Designing a minibinder against a cupin domain protein

The target is a cupin type-2 domain-containing protein from Actinomycetes.

Target sequence: MLSREIVMDQKLPEPLAVQRVEIRRITIAPGYAAGLHVHNGPVFGSIETGSAVYQVEGEAETVLRPGDVFYEPEGVRVARFDAREDGVTFLGYFLLADGVNAELVIPTT

Starting binder: MIFLVLQNFKSGSIRIIRYRLPDGKKPPTKKERKKILKEILKDVKKDKSNDSFVVDEDSGTIIALIPQN

This is the structural model for those sequences.
Amino acid sequence: MLSREIVMDQKLPEPLAVQRVEIRRITIAPGYAAGLHVHNGPVFGSIETGSAVYQVEGEAETVLRPGDVFYEPEGVRVARFDAREDGVTFLGYFLLADGVNAELVIPTT
Amino acid sequence: MIFLVLQNFKSGSIRIIRYRLPDGKKPPTKKERKKILKEILKDVKKDKSNDSFVVDEDSGTIIALIPQN
């Protein structure tokens, strides 16, 4: 009936003391470039519709399509998470310690 | 439609498990999604690695957490 597949098994540098979970559904308009950003914690996500170009600074870019999952490590400079011409809607999963808010930082350099 | 389980382990691993409906099936109704998530949650609980769970019916997601310290 349902097919079951492990699609990621990611070891974090340290175990997370997760007290709160935030799930965001985010839509980026066709052709819009989100720009360079850094997260204050690990971010997991999945593509719901559309597609995006994903690139860690200094690495090769990839294309994420519906059903693909992704992982943005804490402190890593993500150069691109850009909607392609069909736009993109994705889910972001923020696994947070008590009292911590998910933050996105735009570096100036 | 897909359903995801994000499973957190004491080891520091995060496992993402994707459950997918067969191709050619029509999208599930809200009622069917709730039932599917209930069944997936039951399956995840057999693992006994987690005792706290967040279920988001809208996105079809379960996040399985480690026991509190």

Every structure and every change in binding described here is a computer prediction, not a lab measurement.

The first design makes the changes D51R and S59T, both in binder loops. Asp51 has no steady partner, and Ser59 rests against target Leu91. For binding to the target, the pair is predicted to be beneficial, and both are kept. Arg51 hydrogen-bonds to target Gln19 and the Val18 backbone, while Thr59 only grazes target Arg25. Arginine's reach may help, but neither change is tested alone.

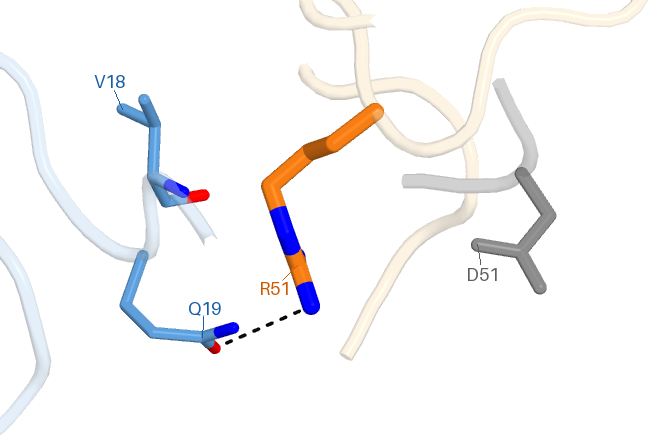
D51R by target Val18 and Gln19, with the old binder laid onto the new pose, the old side chain gray, the new one orange and the target blue. In every panel, a dashed line is a polar contact in that particular model; the discussion ignores those that don't recur across predictions.

Next come S13T, I16L and R20D in the binder's second strand, plus R51S. Ser13 brushes target Asp9, Ile16 touches target Val7, Met8 and Phe44, Arg20 pairs backbones with target Ser3, and Arg51 holds target Gln19. Against the best design so far, predicted binding is far worse. The backbone pairing at 16 and 20 survives, but Ser51 has no partner, and the binder's first strand loses contacts with target Tyr93 and Leu95. No single culprit stands out.

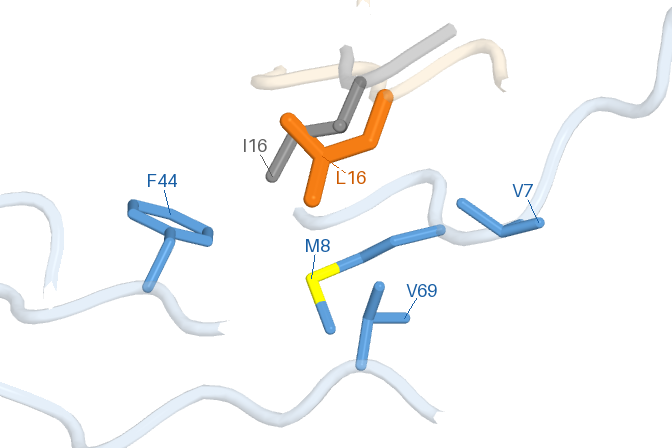
I16L with target Val7, Met8, Phe44 and Val69.

Another design combines N8V, I14Y, R20H and L21F. Binder Asn8 hydrogen-bonds to the target backbone at Leu16 and Val18, and Ile14 nestles among target Leu12, Phe44 and Leu95. Binder Arg20 and Leu21 meet target Ser3 and Leu2. The set greatly weakens modelled binding. His20 and Phe21 keep those partners and Tyr14 adds a hydrogen bond, but Val8 loses touch. Valine's lack of a polar group, or tyrosine's bulk, could be responsible.

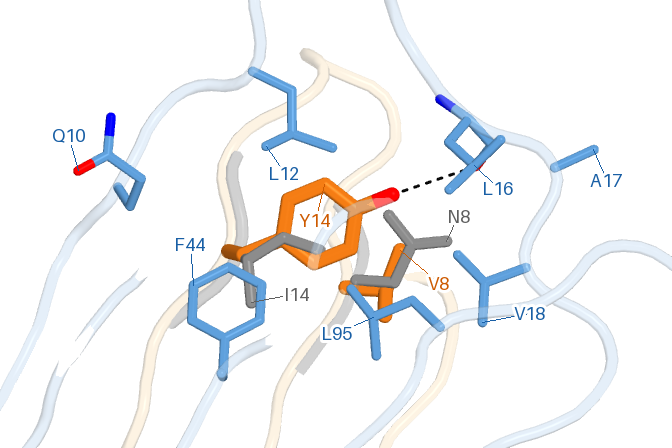
I14Y and N8V near target Leu12, Leu16, Val18, Phe44 and Leu95.

Let's talk about L6K and R18F. Leu6, on the binder's first strand, touches target Leu95, while Arg18 pairs with target Glu5, lies against Val7 and hydrogen-bonds to the Gly67 backbone. The changes are predicted to hurt binding badly. The binder shifts, with Phe18 pairing with target Val7 and Met8 as Ile16 did, and Lys6 left without a partner. The ring may be drawn toward the hydrophobic patch around target Phe44, pulling the strand out of register.

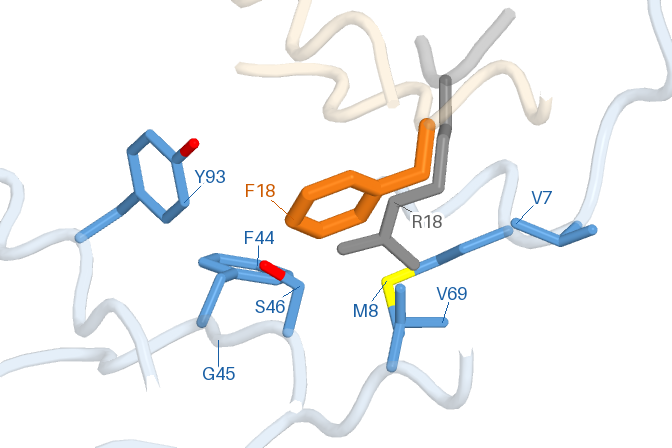
R18F by target Val7, Met8, Phe44, Val69 and Tyr93, with the old binder laid onto the new pose.

Y19V, D43Q and G60Y follow. Binder Tyr19 lies against target Leu2 and Arg4, Asp43 in the binder's helix forms a salt bridge with that arginine, and Gly60 skims target Ile23, Arg25 and Leu91. The trio is computed to be highly detrimental. No reliable pose emerges, so there are no new contacts to read. Losing partners for target Arg4 is one plausible cause.

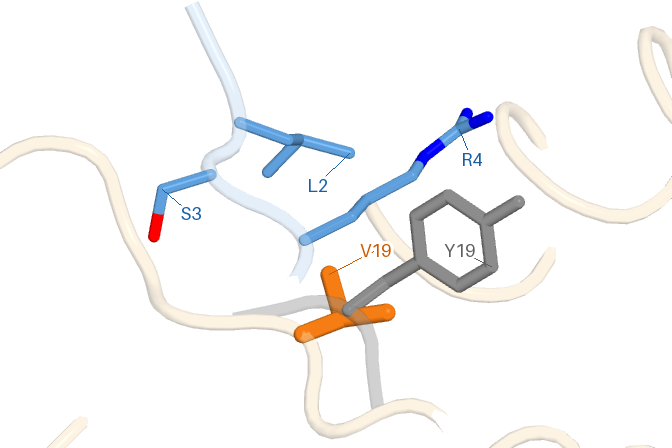
Y19V with target Leu2, Ser3 and Arg4.

The next design carries L6H, R15H and R18E. Binder Leu6 touches target Leu95, Arg15 makes a salt bridge with target Asp9, and Arg18 sits opposite target Glu5. Its predicted binding is much worse than that of the best design so far, and again the binder cannot be placed with confidence. Removing two positive charges and adding a negative one probably suits this acidic stretch of the target poorly.

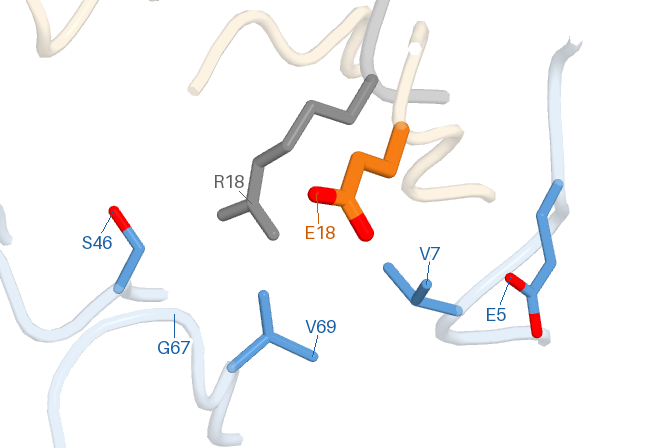
R18E with target Glu5, Val7 and Gly67.

Now I16L returns, with R20T. Binder Ile16 contacts target Val7, Met8 and Phe44, and Arg20 holds target Ser3 through its backbone. The pair has essentially no effect on predicted binding and is not kept. Leu16 still reaches target Met8 and Phe44, and Thr20 preserves the pairing. That fits a conservative hydrophobic swap alongside a contact that needs only the main chain.

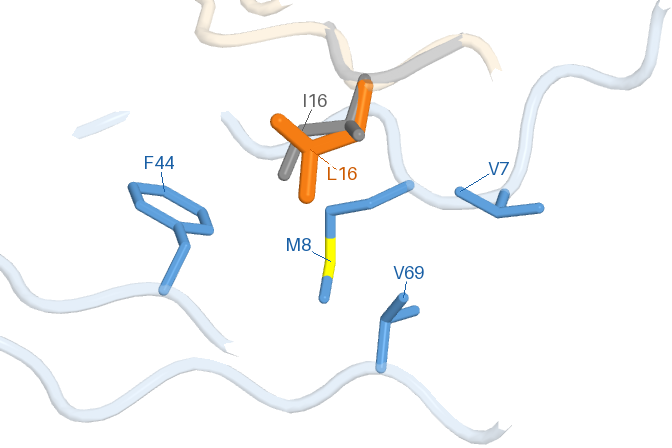
I16L beside target Val7, Met8, Phe44 and Val69.

Consider I14L, R15G, P22A and F53M. Binder Ile14 sits among target Leu12, Phe44 and Leu95, Arg15 bridges to target Asp9, Pro22 touches target Met1, and Phe53 covers target Val18 through Val21. Together the changes are expected to hurt binding greatly. Leu14's side chain retains only target Phe44, Met53 retains only target Val21, and Gly15 gives up the salt bridge. These losses likely outweigh Ala22's new backbone bond to target Met1.

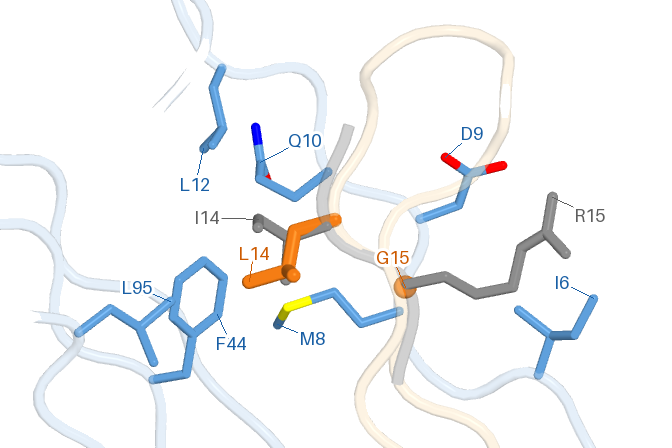
I14L and R15G near target Ile6, Asp9, Leu12, Phe44 and Leu95.

L21T, D47K and R51G all fall in binder loops, where the old residues touch target Leu2, Arg4 and Gln19 respectively. For predicted binding, the combination is neutral, and it is set aside. Thr21 still meets target Leu2, while Lys47 and Gly51 make no lasting contact. The polar contacts of binder Asp47 and Arg51 seem dispensable here, which cautions against crediting Arg51 alone for the earlier gain.

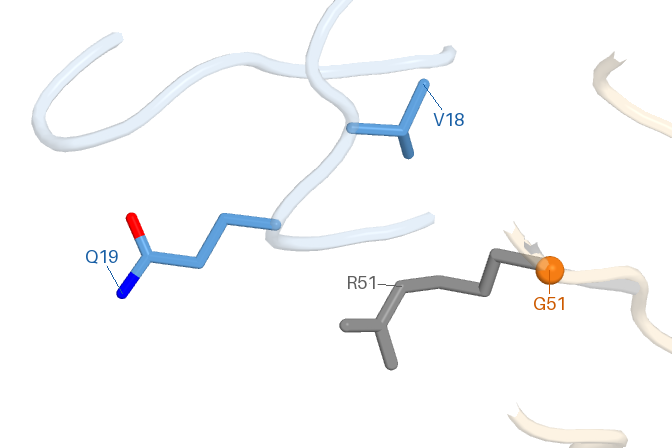
R51G by target Val18 and Gln19.

Then come G12F, R20S and T59D. Binder Gly12 and Arg20 pair backbones with target Leu12 and Ser3, and Thr59 grazes target Arg25. Compared with the best design so far, this one is predicted to bind far worse. Phe12 leans on target Pro15, the pose moves, and binder Leu4 and Leu6 leave target Tyr93 and Leu95. A large ring in place of flexible glycine may force the rearrangement.

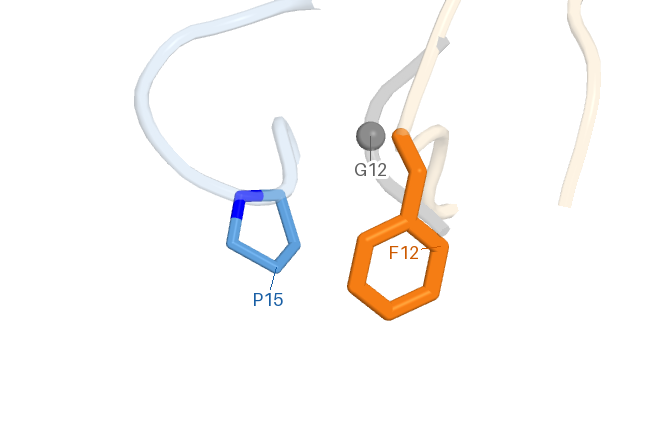
G12F next to target Pro15.

Another design brings I14Q, R51H and E57G. Binder Ile14 occupies the hydrophobic site by target Phe44, Arg51 bonds to target Gln19, and Glu57 hydrogen-bonds to target Arg25 and Ser46. The changes sharply weaken computed binding. Gln14 keeps the same neighbors, His51 rests on target Val18 and Val21, and Gly57 loses contact. Placing a polar amide among oily side chains is probably costly, and the missing loop bonds may add to that.

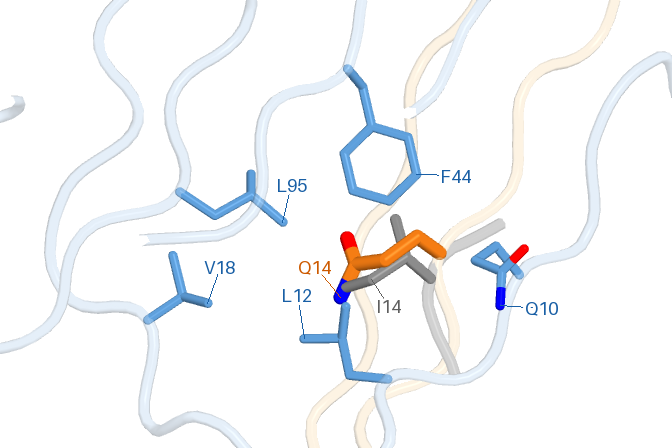
I14Q among target Gln10, Leu12, Phe44 and Leu95.

Let's turn to I16Q, F53L and E57Y. Binder Ile16 touches target Val7, Met8 and Phe44, Phe53 spans target Val18 through Val21, and Glu57 bonds to target Ser46. The set hurts predicted binding severely. Gln16 keeps its backbone bonds but loses target Phe44, Leu53 moves to target Ile23, and Tyr57 turns to target Ile47 and Glu48. Thinner hydrophobic coverage at binder positions 16 and 53 is a reasonable explanation.

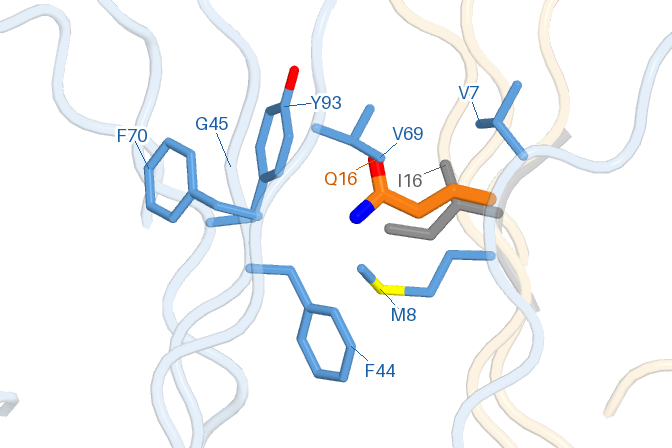
I16Q with target Val7, Met8, Phe44 and Val69.

I14V, R18Q, D43E and E57A come next. Binder Ile14 contacts target Leu12, Phe44 and Leu95, while binder Arg18, Asp43 and Glu57 make polar links to target Gly67, Arg4 and Ser46. The combination is detrimental to modelled binding. Glu43 preserves the salt bridge, but the binder shifts, the bonds to target Gly67 and Ser46 go, and Val14's side chain reaches only target Phe44. Valine may be too short for this site.

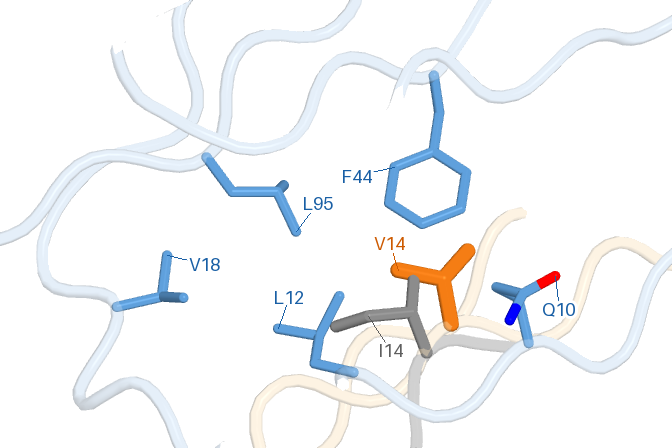
I14V among target Gln10, Leu12, Phe44 and Leu95.

The following design has L4E, R18L and I62K. Binder Leu4 lies on target Tyr93, Arg18 bonds to the target Gly67 backbone, and Ile62, on the fourth strand, touches target Val21 and Ile23. Its binding is predicted to fall far below that of the best design so far. Glu4 hydrogen-bonds to target Ser46 and Tyr93, and Lys62 to the target Ile23 backbone, while Leu18 loses the Gly67 bond. The new bonds probably cannot repay the cost of pulling charged groups out of water.

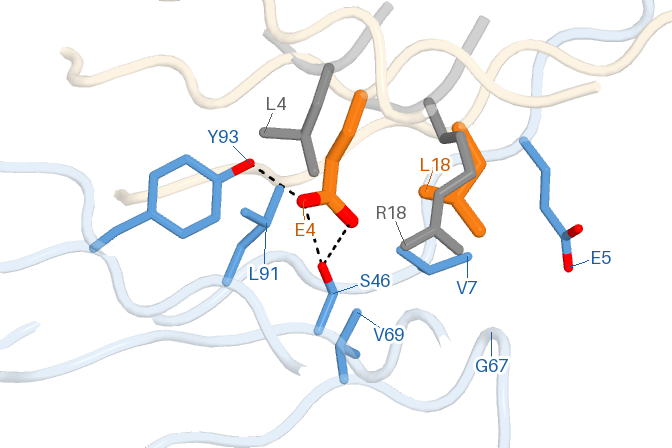
R18L and L4E near target Glu5, Val7, Ser46, Gly67 and Tyr93.

Now take L6I, I16L and D23K. Binder Leu6 touches target Leu95, Ile16 touches target Val7, Met8 and Phe44, and Asp23 sits in a loop with no steady partner. The trio improves predicted binding and is carried forward. Binder Ile6 settles on target Tyr93, binder Leu16 trades its side-chain contact with target Val7 for Val69, and Lys23 stays free. The reshaped hydrophobic pair may fit better, though I16L brought no gain alongside R20T and an effect of Lys23 cannot be excluded.

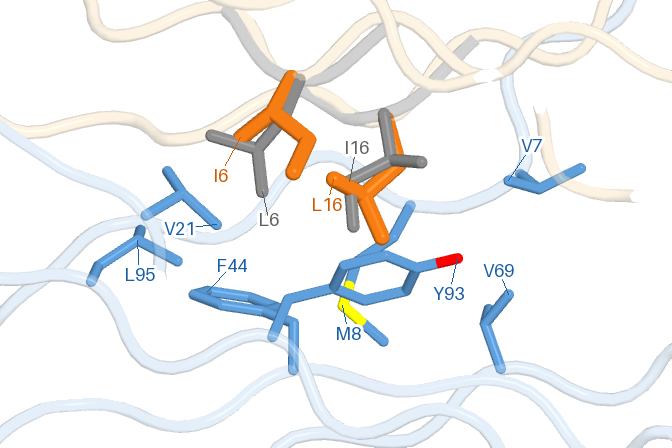
I16L and L6I with target Met8, Phe44, Val69, Tyr93 and Leu95.

Let's look at I17T, R20K, R51D and G60L. Binder Ile17 rests on target Arg4, Arg20 pairs with target Ser3, Arg51 holds target Gln19, and Gly60 skims target Ile23. The changes are expected to hurt binding. Thr17 adds target Ile6 and Lys20 stays paired, but Asp51 and Leu60 have no steady partners, and binder Asn8 and Phe53 lose target Val18. Loosening around that target loop may account for the drop.

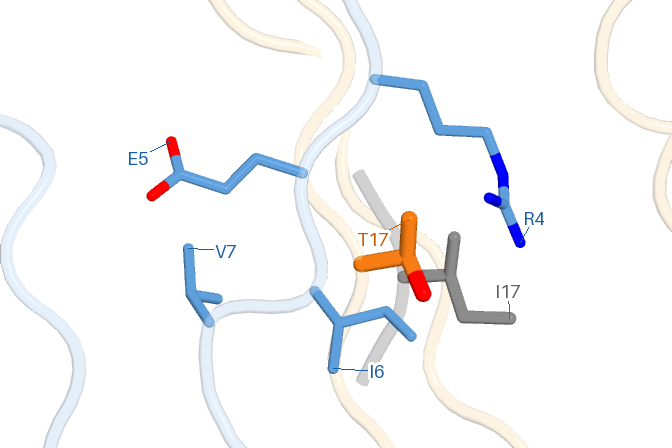
I17T beside target Arg4, Glu5, Ile6 and Val7.

S11D, S13T, R33Y and L41K arrive together. Binder Ser11 brushes target Lys11 and Pro15, Ser13 brushes target Asp9 through Lys11, and the binder's helix residues Arg33 and Leu41 have no steady target contact. For binding to the target, the set is predicted to be beneficial, and it is kept. Thr13 now rests against target Asp9, Asp11 only grazes target Lys11 and Pro15, and the helix pair stays clear. Threonine's preference for strands or attraction between Asp11 and the target lysine might help, but the contacts explain little.

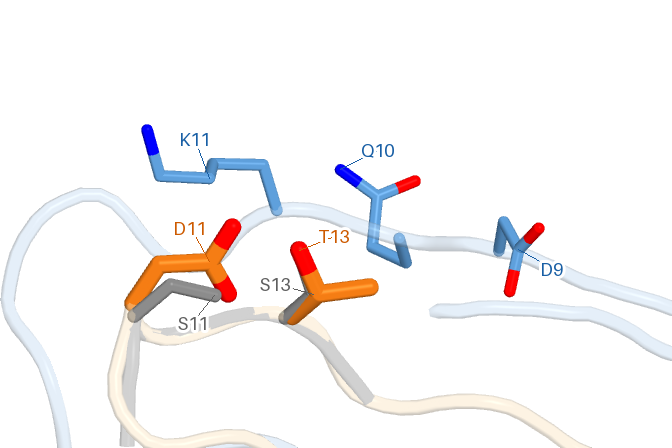
S13T and S11D by target Asp9, Gln10 and Lys11.

That design is the best overall, carrying L6I, S11D, S13T, I16L, D23K, R33Y, L41K, D51R and S59T. Its interface is modelled with confidence, and its predicted binding is far better than the starting binder's.

Final binder: MIFLVIQNFKDGTIRLIRYRLPKGKKPPTKKEYKKILKEIKKDVKKDKSNRSFVVDEDTGTIIALIPQN

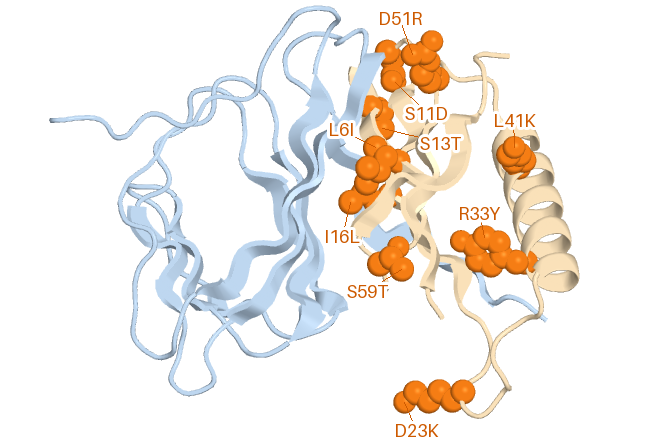
The whole final complex, with the target pale blue, the binder pale orange and side chains that differ from the start as orange spheres.

The predictions favor a binder whose second strand, from Gly12 to Arg20, pairs backbones with the target from Leu12 back to Ser3, with hydrophobic side chains covering the adjoining sheet. That means isoleucine at binder position 14 for target Leu12, Phe44 and Leu95, and leucine or isoleucine at 16 for target Met8 and Phe44. Aliphatic residues at binder positions 4, 6 and 62, with phenylalanine at 53, cover target Tyr93, Ile23 and Val18 through Val21.

Around that core, the favored designs keep binder Asn8 on the target's Leu16 backbone, Arg15 by target Asp9, Arg18 by target Gly67, Tyr19 and Asp43 by target Arg4, and Glu57 by target Ser46. Binder positions 20, 21, 47 and 51 tolerate at least some substitutions. Since changes always came in groups, each preference is an inference, but the predictions argue against polar or charged residues in the hydrophobic core, reshaping position 14, adding bulk at 12 and giving up the arginines at 15 and 18.